Reworking a Minibinder Against a Glutaredoxin, One Candidate at a Time

The target is a glutaredoxin from Sphaerotilaceae, a member of a family of small proteins that carry out thiol-disulfide chemistry; the sequence shown may be one domain of it. The binder is a minibinder of 76 residues.

Target sequence: MGRLTGWLRRHPLIAVALVAGLSWGAAQAARQVMEVQRADTLRALVATPASLRMLSSNTCTNCEFAHAWLTEHRIPFEMCTIETDAACRAEFEHRRAIGTPTFVLGNGQVQLGFQVKNLIASLQAEPVRTP

Starting binder sequence: DFNFNFHYYDDDGRKYRLTGITEISEDELSDDALEMLREYGGNGYSAIEEDDDGNIIAYFMFDDRYYLAEFELEDQ

The predicted pose of the binder on its target:
């Protein structure tokens, strides 16, 4: 340890690069741990696929990401597509939605966009009525 | 950046395209829009207004901030 530390003090550009790389690696690991923890929490909160419904669109890259993420982490969910499902589009219009994905939760909460933290918070919130 | 893609359809099923997004303050909202957003906006609903030219202005909340989105009728 002392020989390596002394060598690094004589080579400051290499030392800076090593610190930057380790810092980046630690940040990546922390993000992965938080993602797994959020996935476990969300999975525990979703009682049935019907309690997590995604109003989606065929031309929606954020919908593709959400679908892949939920599938990868084995989160039960239902999806419909506003272009091809008349009931889906009628619901999208009735709820005055302006974007996809729009998540409709079993407790009546609605979440615009895909963010796992917000889905968890919404599933834990009190039931809400639509306007 | 938003984690959703914008879409708007009116009550007749006509499709609109997004023409602009602007972050705004509460002072820039009508009393009716502000009341709706305070009660329902955190649940992904928007306050919709139509201007004299038939364009749509949608007020919404995202990440505790207020925005307006402008839409115009897509040629059908």

The site on the target is built mostly from loops, with parts of helices and a strand beside them. Greasy residues (Ile82, Phe92, Ile98, Leu112, Pro131) sit among charged ones (Glu83, Arg89, Glu93, Arg95, Arg96), and stretches of loop backbone are open to hydrogen bonding. The starting binder meets this surface with its N-terminal loop, its first strand, and the end of helix 1 with the loop that follows. All effects on binding described here come from calculation, not from experiment.

Problem: Asn3→Arg/Phe6→Ser changes two residues in the binder's N-terminal loop. Can a long charged side chain and a small polar one serve there?

Solution: With Asn3→Arg/Phe6→Ser, predicted binding is greatly reduced, and the starting design remains the best design so far. In it, binder Asn3 rests on target Gly113 and Phe114 and hydrogen-bonds to the Phe114 backbone, while binder Phe6 covers target Ile98. The candidate's placement is too uncertain to read new contacts. Serine probably offers Ile98 too little greasy surface, but the two edits can't be separated.

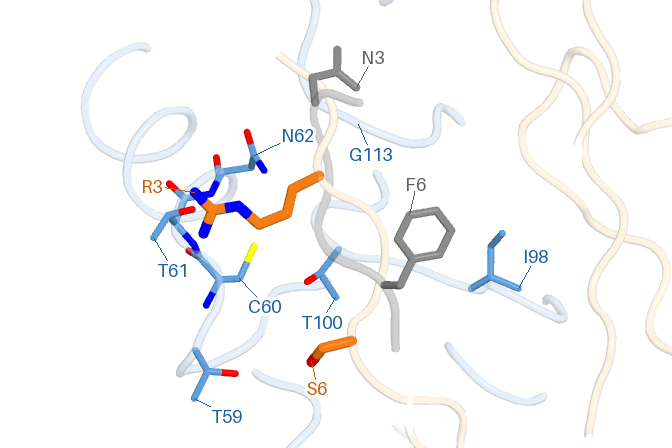
Asn3→Arg/Phe6→Ser laid onto the earlier design's pose, with the old side chains gray, the new ones orange and target residues including Ile98 and Gly113 blue. Each close-up shows one of several predicted models, with close polar atoms joined by dashes; the description keeps to bonds found in a majority of the models.

Problem: The same two loop positions can take smaller or branched residues. What does Asn3→Gly/Phe6→Ile do?

Solution: Asn3→Gly/Phe6→Ile is strongly disfavored by the calculation, so it is not kept. Gly3 holds its backbone hydrogen bond with target Phe114 but loses the side chain's bond and packing; Ile6 still covers target Ile98. New hydrogen bonds form elsewhere, yet binder His7 lets go of target Ser57 and Ile82. One likely cost is that glycine has no side chain to replace asparagine's polar contact.

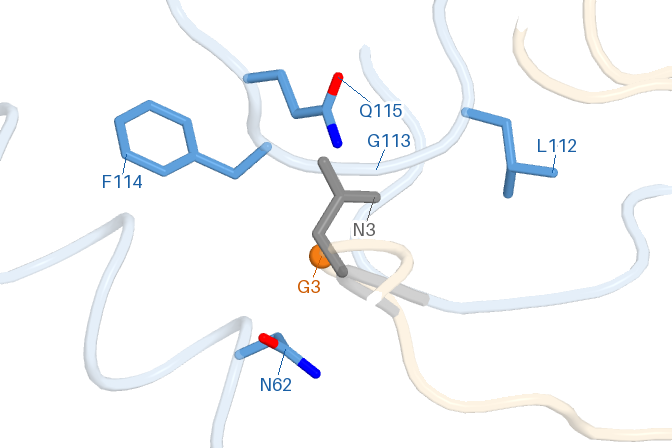
Asn3→Gly near target Gly113 and Phe114.

Problem: Phe4, in the N-terminal loop, and Met36, on helix 1, are both greasy. How does the binder respond to Phe4→Ile/Met36→Trp?

Solution: Phe4→Ile/Met36→Trp is expected to reduce affinity by a large margin, and the best design so far stands. Phe4 had packed on target Leu112 and Gly113; Ile4 only grazes target Gly99. Trp36 does gain packing on target Pro131, but the whole pose shifts and binder His7 leaves target Ile82 and Phe92. Isoleucine may be a poor stand-in for a flat aromatic ring, though the tryptophan could also contribute.

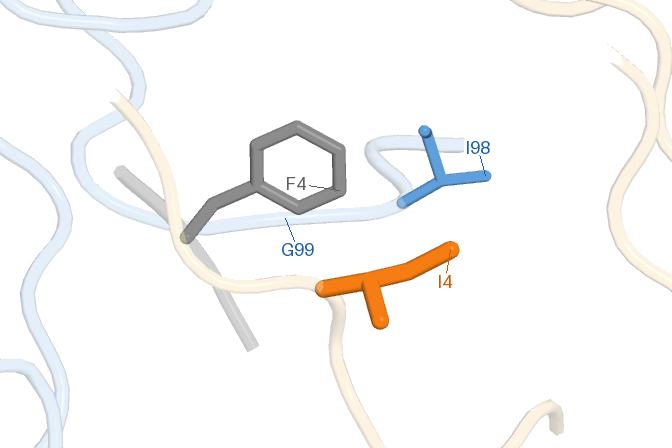
Phe4→Ile near target Ile98 and Gly99, with the old binder laid onto the new pose.

Problem: Tyr40 and Asn43 both lie on helix 1. What follows from Tyr40→Glu/Asn43→Phe, which puts a negative charge at one and a greasy ring at the other?

Solution: For Tyr40→Glu/Asn43→Phe, the modelled interaction gets much weaker, and the candidate is dropped. Tyr40 had packed on target Pro131, while Asn43 had only light contact with target residues from Gln109 to Gln111 and with Val128. No dependable pose emerges for the pair. Glutamate likely gives Pro131 less greasy cover than tyrosine, but the blame can't be divided.

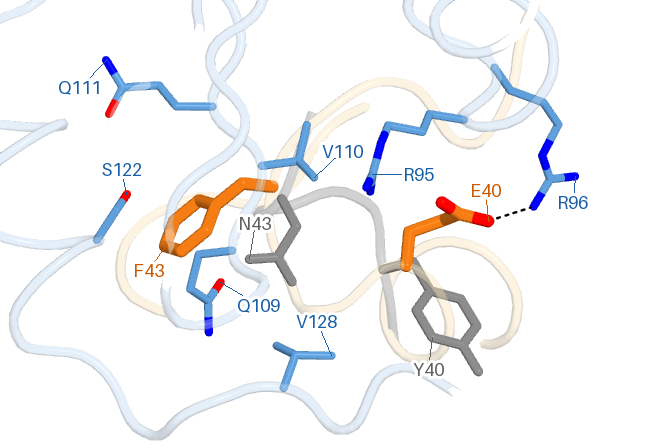
Tyr40→Glu/Asn43→Phe near target Gln109, Val110 and Val128.

Problem: His7 ends the N-terminal loop, and Asn43 is on helix 1. Does His7→Ile/Asn43→Gln, one polar residue made greasy and another lengthened, help?

Solution: His7→Ile/Asn43→Gln gives improved predicted binding and becomes the best design so far. Ile7 gives up His7's contacts with target Ser57 and Thr100 but still packs on Ile82, Phe92 and Gly99, and its backbone now bonds with Gly99 as well as Ile98. Gln43 touches the target as lightly as Asn43 did. Isoleucine plausibly suits the greasy pair Ile82 and Phe92, although the edits were made together and share the credit.

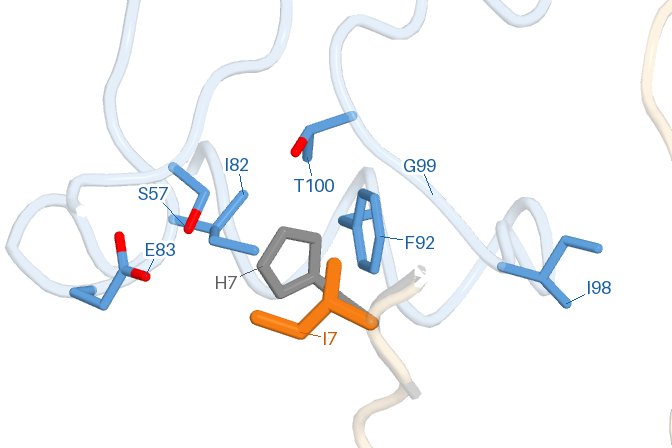
His7→Ile near target Ile82, Phe92 and Gly99.

Problem: Met36 is on helix 1 and Ser46 in the loop beyond it. How do Met36→Glu/Ser46→Ala fare, one adding charge and the other removing a hydroxyl?

Solution: Met36→Glu/Ser46→Ala leaves predicted binding about unchanged, so it is not carried forward. Met36 had packed on target Pro131; Glu36 instead forms a salt bridge with target Arg96. Ala46 packs on target Ile98, which Ser46 had only brushed. Meanwhile binder Tyr9 loses target Phe92, and binder Tyr45 trades Thr130 for Arg96. The gains and losses may roughly cancel.

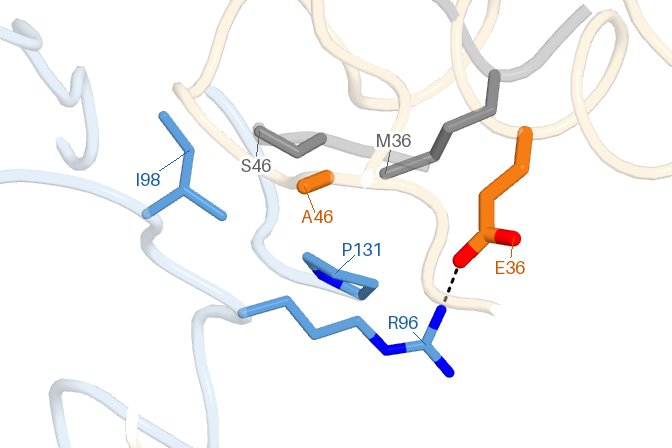
Met36→Glu/Ser46→Ala near target Arg96, Ile98 and Pro131.

Problem: Here Phe4 is edited alone. Can Phe4→Leu, greasy but not aromatic, fill its place in the N-terminal loop?

Solution: Phe4→Leu brings a large predicted loss of affinity, and the best design so far is kept. Phe4 sits on target Leu112 and Gly113, but no trustworthy pose shows where Leu4 would go. With a single edit, the loss belongs to this position; the missing aromatic ring is a reasonable suspect.

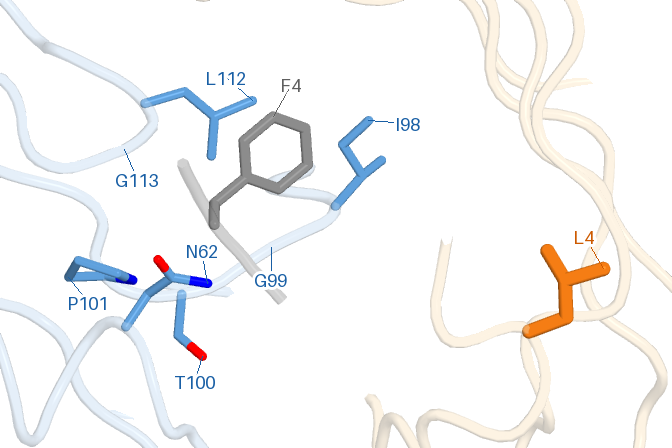
Phe4→Leu laid onto the earlier design's pose, near target Leu112 and Gly113.

Problem: Tyr8 opens strand 1 of the binder. How much does its large side chain matter when Tyr8→Ala trims it away?

Solution: Tyr8→Ala is strongly disfavored by the calculation and is set aside. Yet Tyr8 has only slight contact with target Ala97 and Ile98, and the candidate yields no reliable pose to compare. The contacts alone don't account for so large a drop.

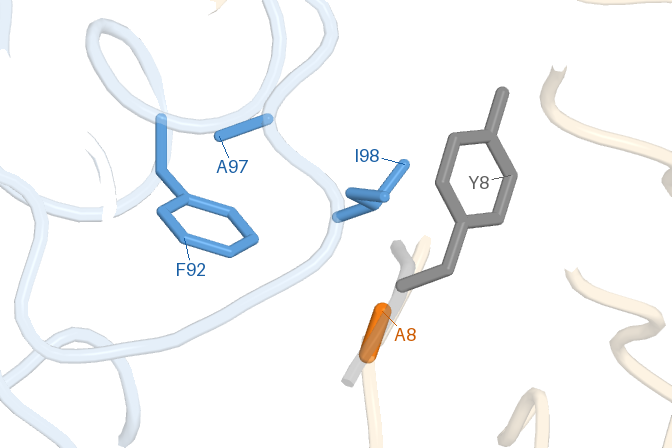
Tyr8→Ala laid onto the earlier design's pose, near target Phe92, Ala97 and Ile98.

Problem: Phe4→Leu/Ala58→Leu pairs the loop edit with a larger greasy residue on strand 4. Does the added bulk make a difference?

Solution: Under Phe4→Leu/Ala58→Leu, predicted binding is again far lower, so nothing changes in the best design so far. Phe4 packs on target Leu112 and Gly113, and Ala58 just reaches target Ile98. Neither leucine can be placed with confidence. Since Phe4→Leu alone fares badly too, Leu58 evidently offers no rescue.

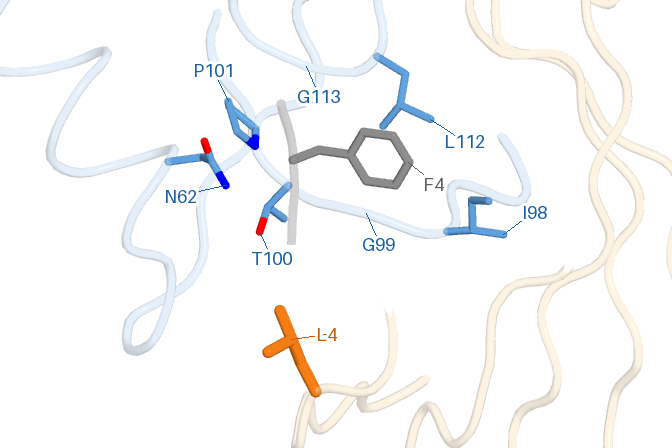
Phe4→Leu laid onto the earlier design's pose, near target Leu112 and Gly113.

Problem: Phe2 is near the binder's N-terminus, and Phe71 is on strand 5. What happens with Phe2→Tyr/Phe71→Leu?

Solution: Phe2→Tyr/Phe71→Leu is expected to reduce affinity sharply, and it is rejected. Both phenylalanines were marginal at the interface, Phe2 near target Asn62 and Phe71 near target Ile98; their replacements hold no lasting contact. Binder Tyr9 also loses target Phe92, and binder Tyr45 loses target Thr130. These small changes don't clearly explain the size of the drop.

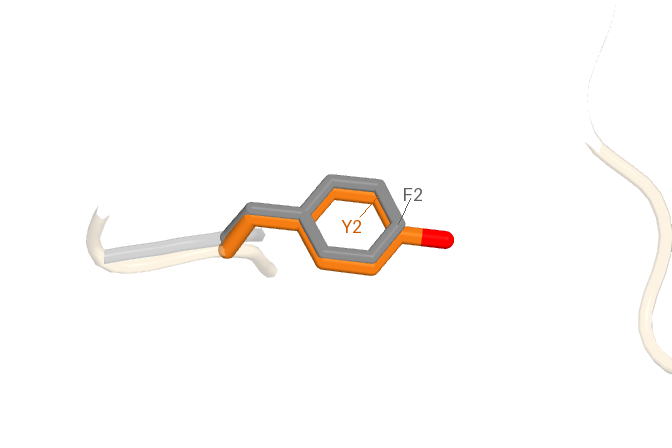
Phe2→Tyr, with no target residue close enough to be drawn.

Problem: What does Ser46→Ala do as a lone edit in the loop after helix 1?

Solution: Ser46→Ala improves predicted binding and is carried into the best design so far. Ser46 had only skimmed target Arg96 and Ile98, whereas Ala46 packs on Ile98. Binder Asn5 gains a hydrogen bond to the Thr61 backbone of the target, and the Gln43 backbone gains one with target Leu112, outweighing some losses at Asn3 and Phe6. A small greasy side chain likely suits Ile98 better than a hydroxyl.

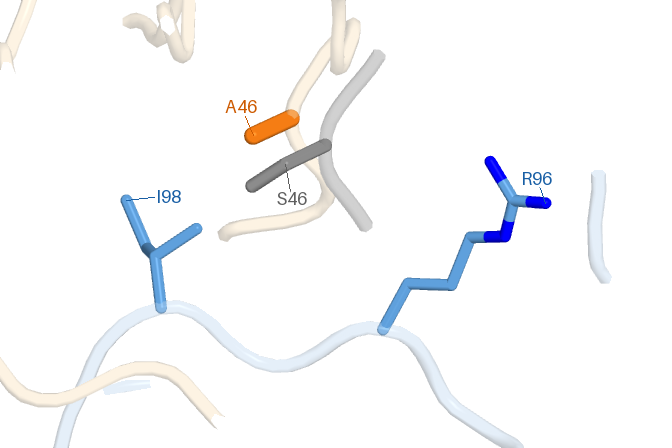
Ser46→Ala near target Arg96 and Ile98.

Problem: Phe6 lies in the N-terminal loop. Can Phe6→Leu do its job?

Solution: Phe6→Leu makes the modelled interaction much weaker, so phenylalanine stays. Oddly, Leu6 packs on target Ile98, which Phe6 now only lightly meets. The losses are nearby: binder Asn5 drops its hydrogen bonds to the target backbone at Thr61 and Asn62, and binder Ile7 drops its backbone bond with Gly99. The edit seems to disturb its neighbors more than its own contact.

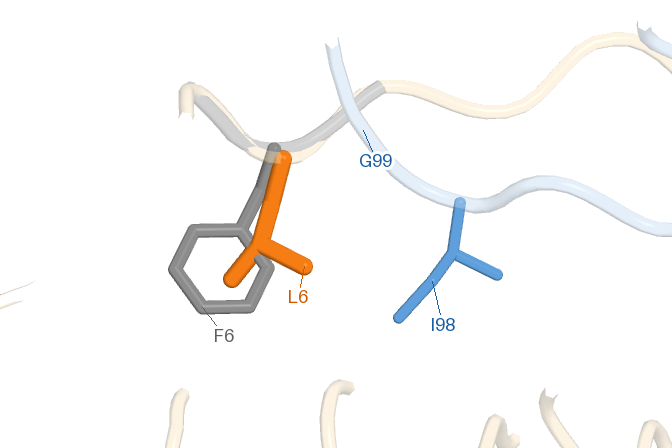
Phe6→Leu near target Ile98 and Gly99.

Problem: Phe4→Met/Gly44→Leu places a flexible greasy chain in the N-terminal loop and a bulky one in the loop after helix 1. Is either tolerated?

Solution: Phe4→Met/Gly44→Leu suffers a large predicted loss, leaving the best design so far in place. Phe4 packs on target Leu112 and Gly113; Gly44 lightly touches Ile98 and Leu112. The candidate has no pose worth interpreting. Methionine, like leucine, lacks the aromatic ring, but Leu44 may add its own harm.

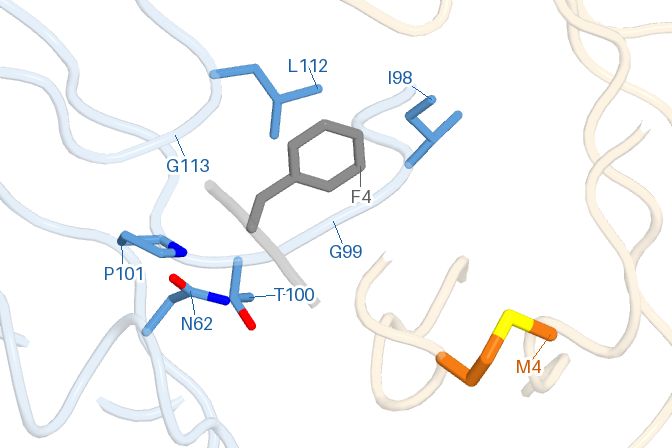
Phe4→Met laid onto the earlier design's pose, near target Leu112 and Gly113.

Problem: Tyr45 sits in the loop after helix 1. What if Tyr45→Lys swaps its ring for a positive charge?

Solution: Tyr45→Lys reduces predicted binding, plainly though not drastically, and is discarded. Tyr45 packs on target Val110, Thr130 and Pro131, while Lys45 finds no stable partner. Binder Met36 also leaves Pro131, and binder Tyr40 leaves Thr130. Positive charge is probably unwelcome so close to target Arg95.

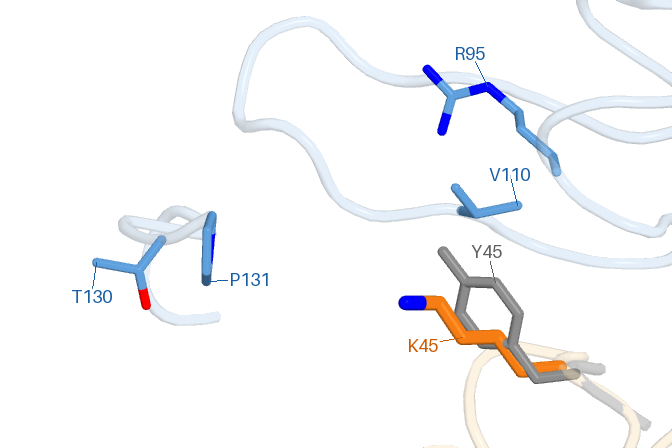
Tyr45→Lys near target Arg95, Val110, Thr130 and Pro131.

Problem: Phe2→Gln/Tyr8→Arg adds polarity near the N-terminus and a positive charge on strand 1. Does the target's Glu93 reward it?

Solution: Phe2→Gln/Tyr8→Arg is heavily disfavored by the calculation and goes no further. Arg8 does form a salt bridge with target Glu93 and hydrogen-bonds to the Ala97 backbone; Gln2 still just touches target Asn62. But binder Phe4 loses Gly113, Asn5 loses its bond to Thr61, and Tyr9 loses Phe92. The new charge pairing evidently doesn't make up for the rest.

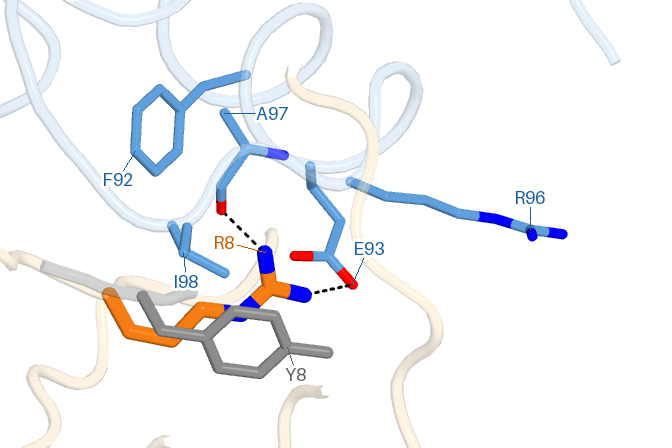
Tyr8→Arg near target Phe92, Glu93 and Ala97.

Problem: Lys15, on strand 2, is already positive. Does Lys15→Arg gain anything?

Solution: Lys15→Arg leaves predicted binding essentially the same, so lysine is retained. Lys15 hardly meets target Glu83, whereas Arg15 forms a salt bridge with it. Because both residues are positive, the edit may change little in the overall charge balance.

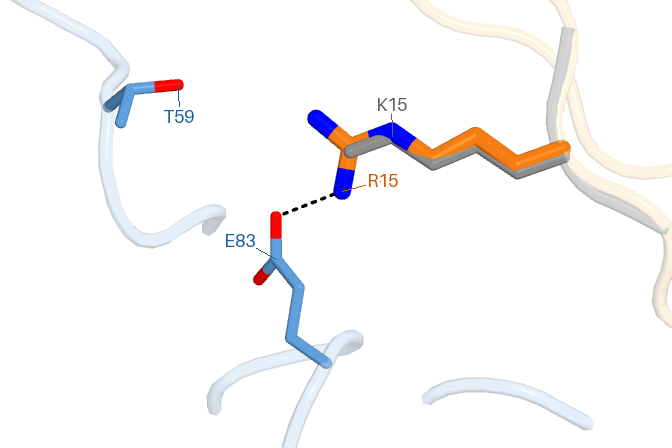
Lys15→Arg near target Thr59 and Glu83.

Problem: Tyr45→Phe keeps the ring in the loop after helix 1 and removes only the hydroxyl. Is the ring enough?

Solution: Tyr45→Phe greatly reduces predicted binding, so tyrosine stays. Phe45 keeps the packing on target Val110, Thr130 and Pro131 and even adds Arg95. The one listed loss is binder Asn5's hydrogen bond to the Thr61 backbone. The contacts don't explain why so slight an edit costs so much.

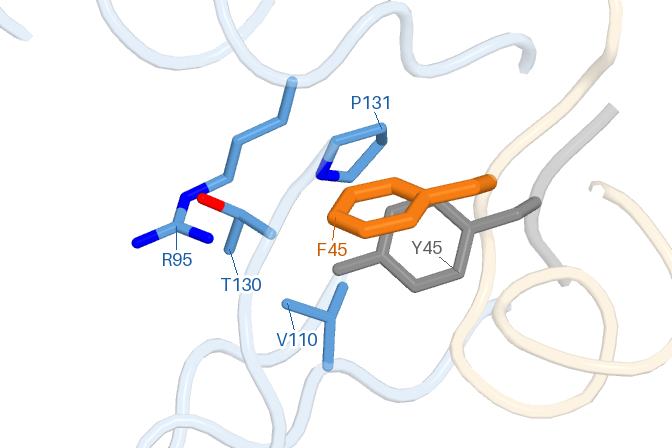
Tyr45→Phe near target Arg95, Val110, Thr130 and Pro131.

Problem: Phe2→Tyr/Phe4→Glu alters two aromatic residues in the N-terminal loop, one of them to a negative charge. Can the loop still hold on?

Solution: Phe2→Tyr/Phe4→Glu is expected to weaken binding severely and is not adopted. The binder takes up a different pose: Tyr2 brushes target Val33 and Gln37, and Glu4 has no stable contact where Phe4 had packed on Leu112 and Gly113. A charged side chain is a likely mismatch for greasy Leu112, though both edits may matter.

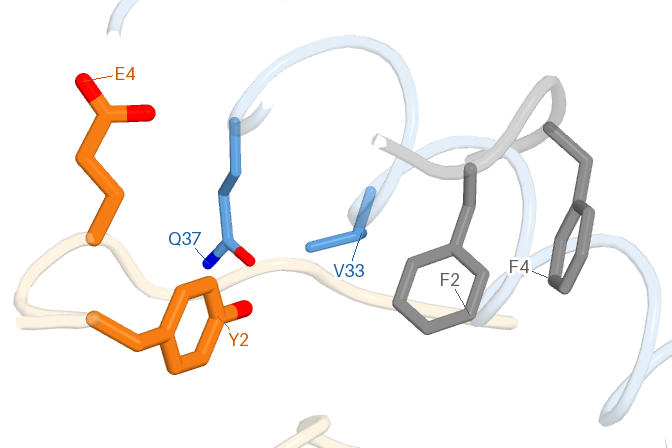
Phe2→Tyr/Phe4→Glu near target Val33 and Gln37, with the old binder laid onto the new pose.

The overall best is the starting design with His7→Ile/Asn43→Gln and Ser46→Ala. Its predicted binding is far better than the start's.

Final binder sequence: DFNFNFIYYDDDGRKYRLTGITEISEDELSDDALEMLREYGGQGYAAIEEDDDGNIIAYFMFDDRYYLAEFELEDQ

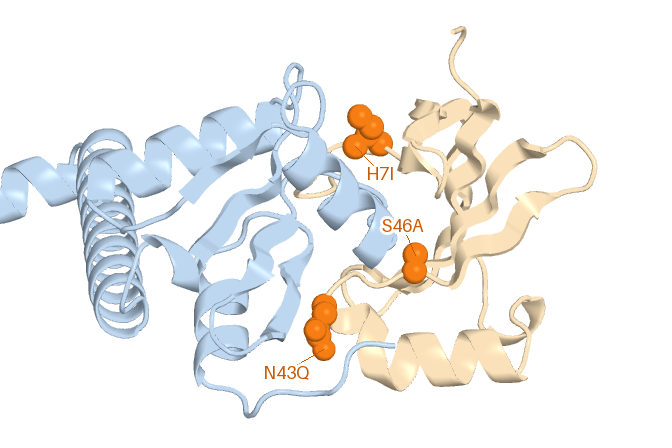
The whole final complex, target pale blue and binder pale orange, with the side chains that differ from the start as orange spheres.

What does this target want from a binder? The predictions favor an aromatic phenylalanine at position 4, against target Leu112 and Gly113: leucine alone fails, and isoleucine, methionine and glutamate fail in combinations. Phenylalanine is also favored at position 6, where leucine fails despite touching Ile98. At position 7, a greasy isoleucine fits target Ile82 and Phe92, with credit shared with Gln43. At position 46, small, greasy alanine suits Ile98, the clearest single gain.

Tyr45 is best left alone, since neither a bare ring nor a positive charge replaces it. Tyr8 also appears important, for reasons its few contacts don't show. Asn3, Tyr40 and Phe2 look worth keeping, but they were edited only alongside others. Asn5, never edited, supplies polar side-chain and backbone hydrogen bonds around target Thr61, Asn62 and Thr100. Avoid trading greasy or aromatic contacts for charge: new salt bridges to Glu83, Glu93 or Arg96 brought no predicted gain in any candidate that formed them.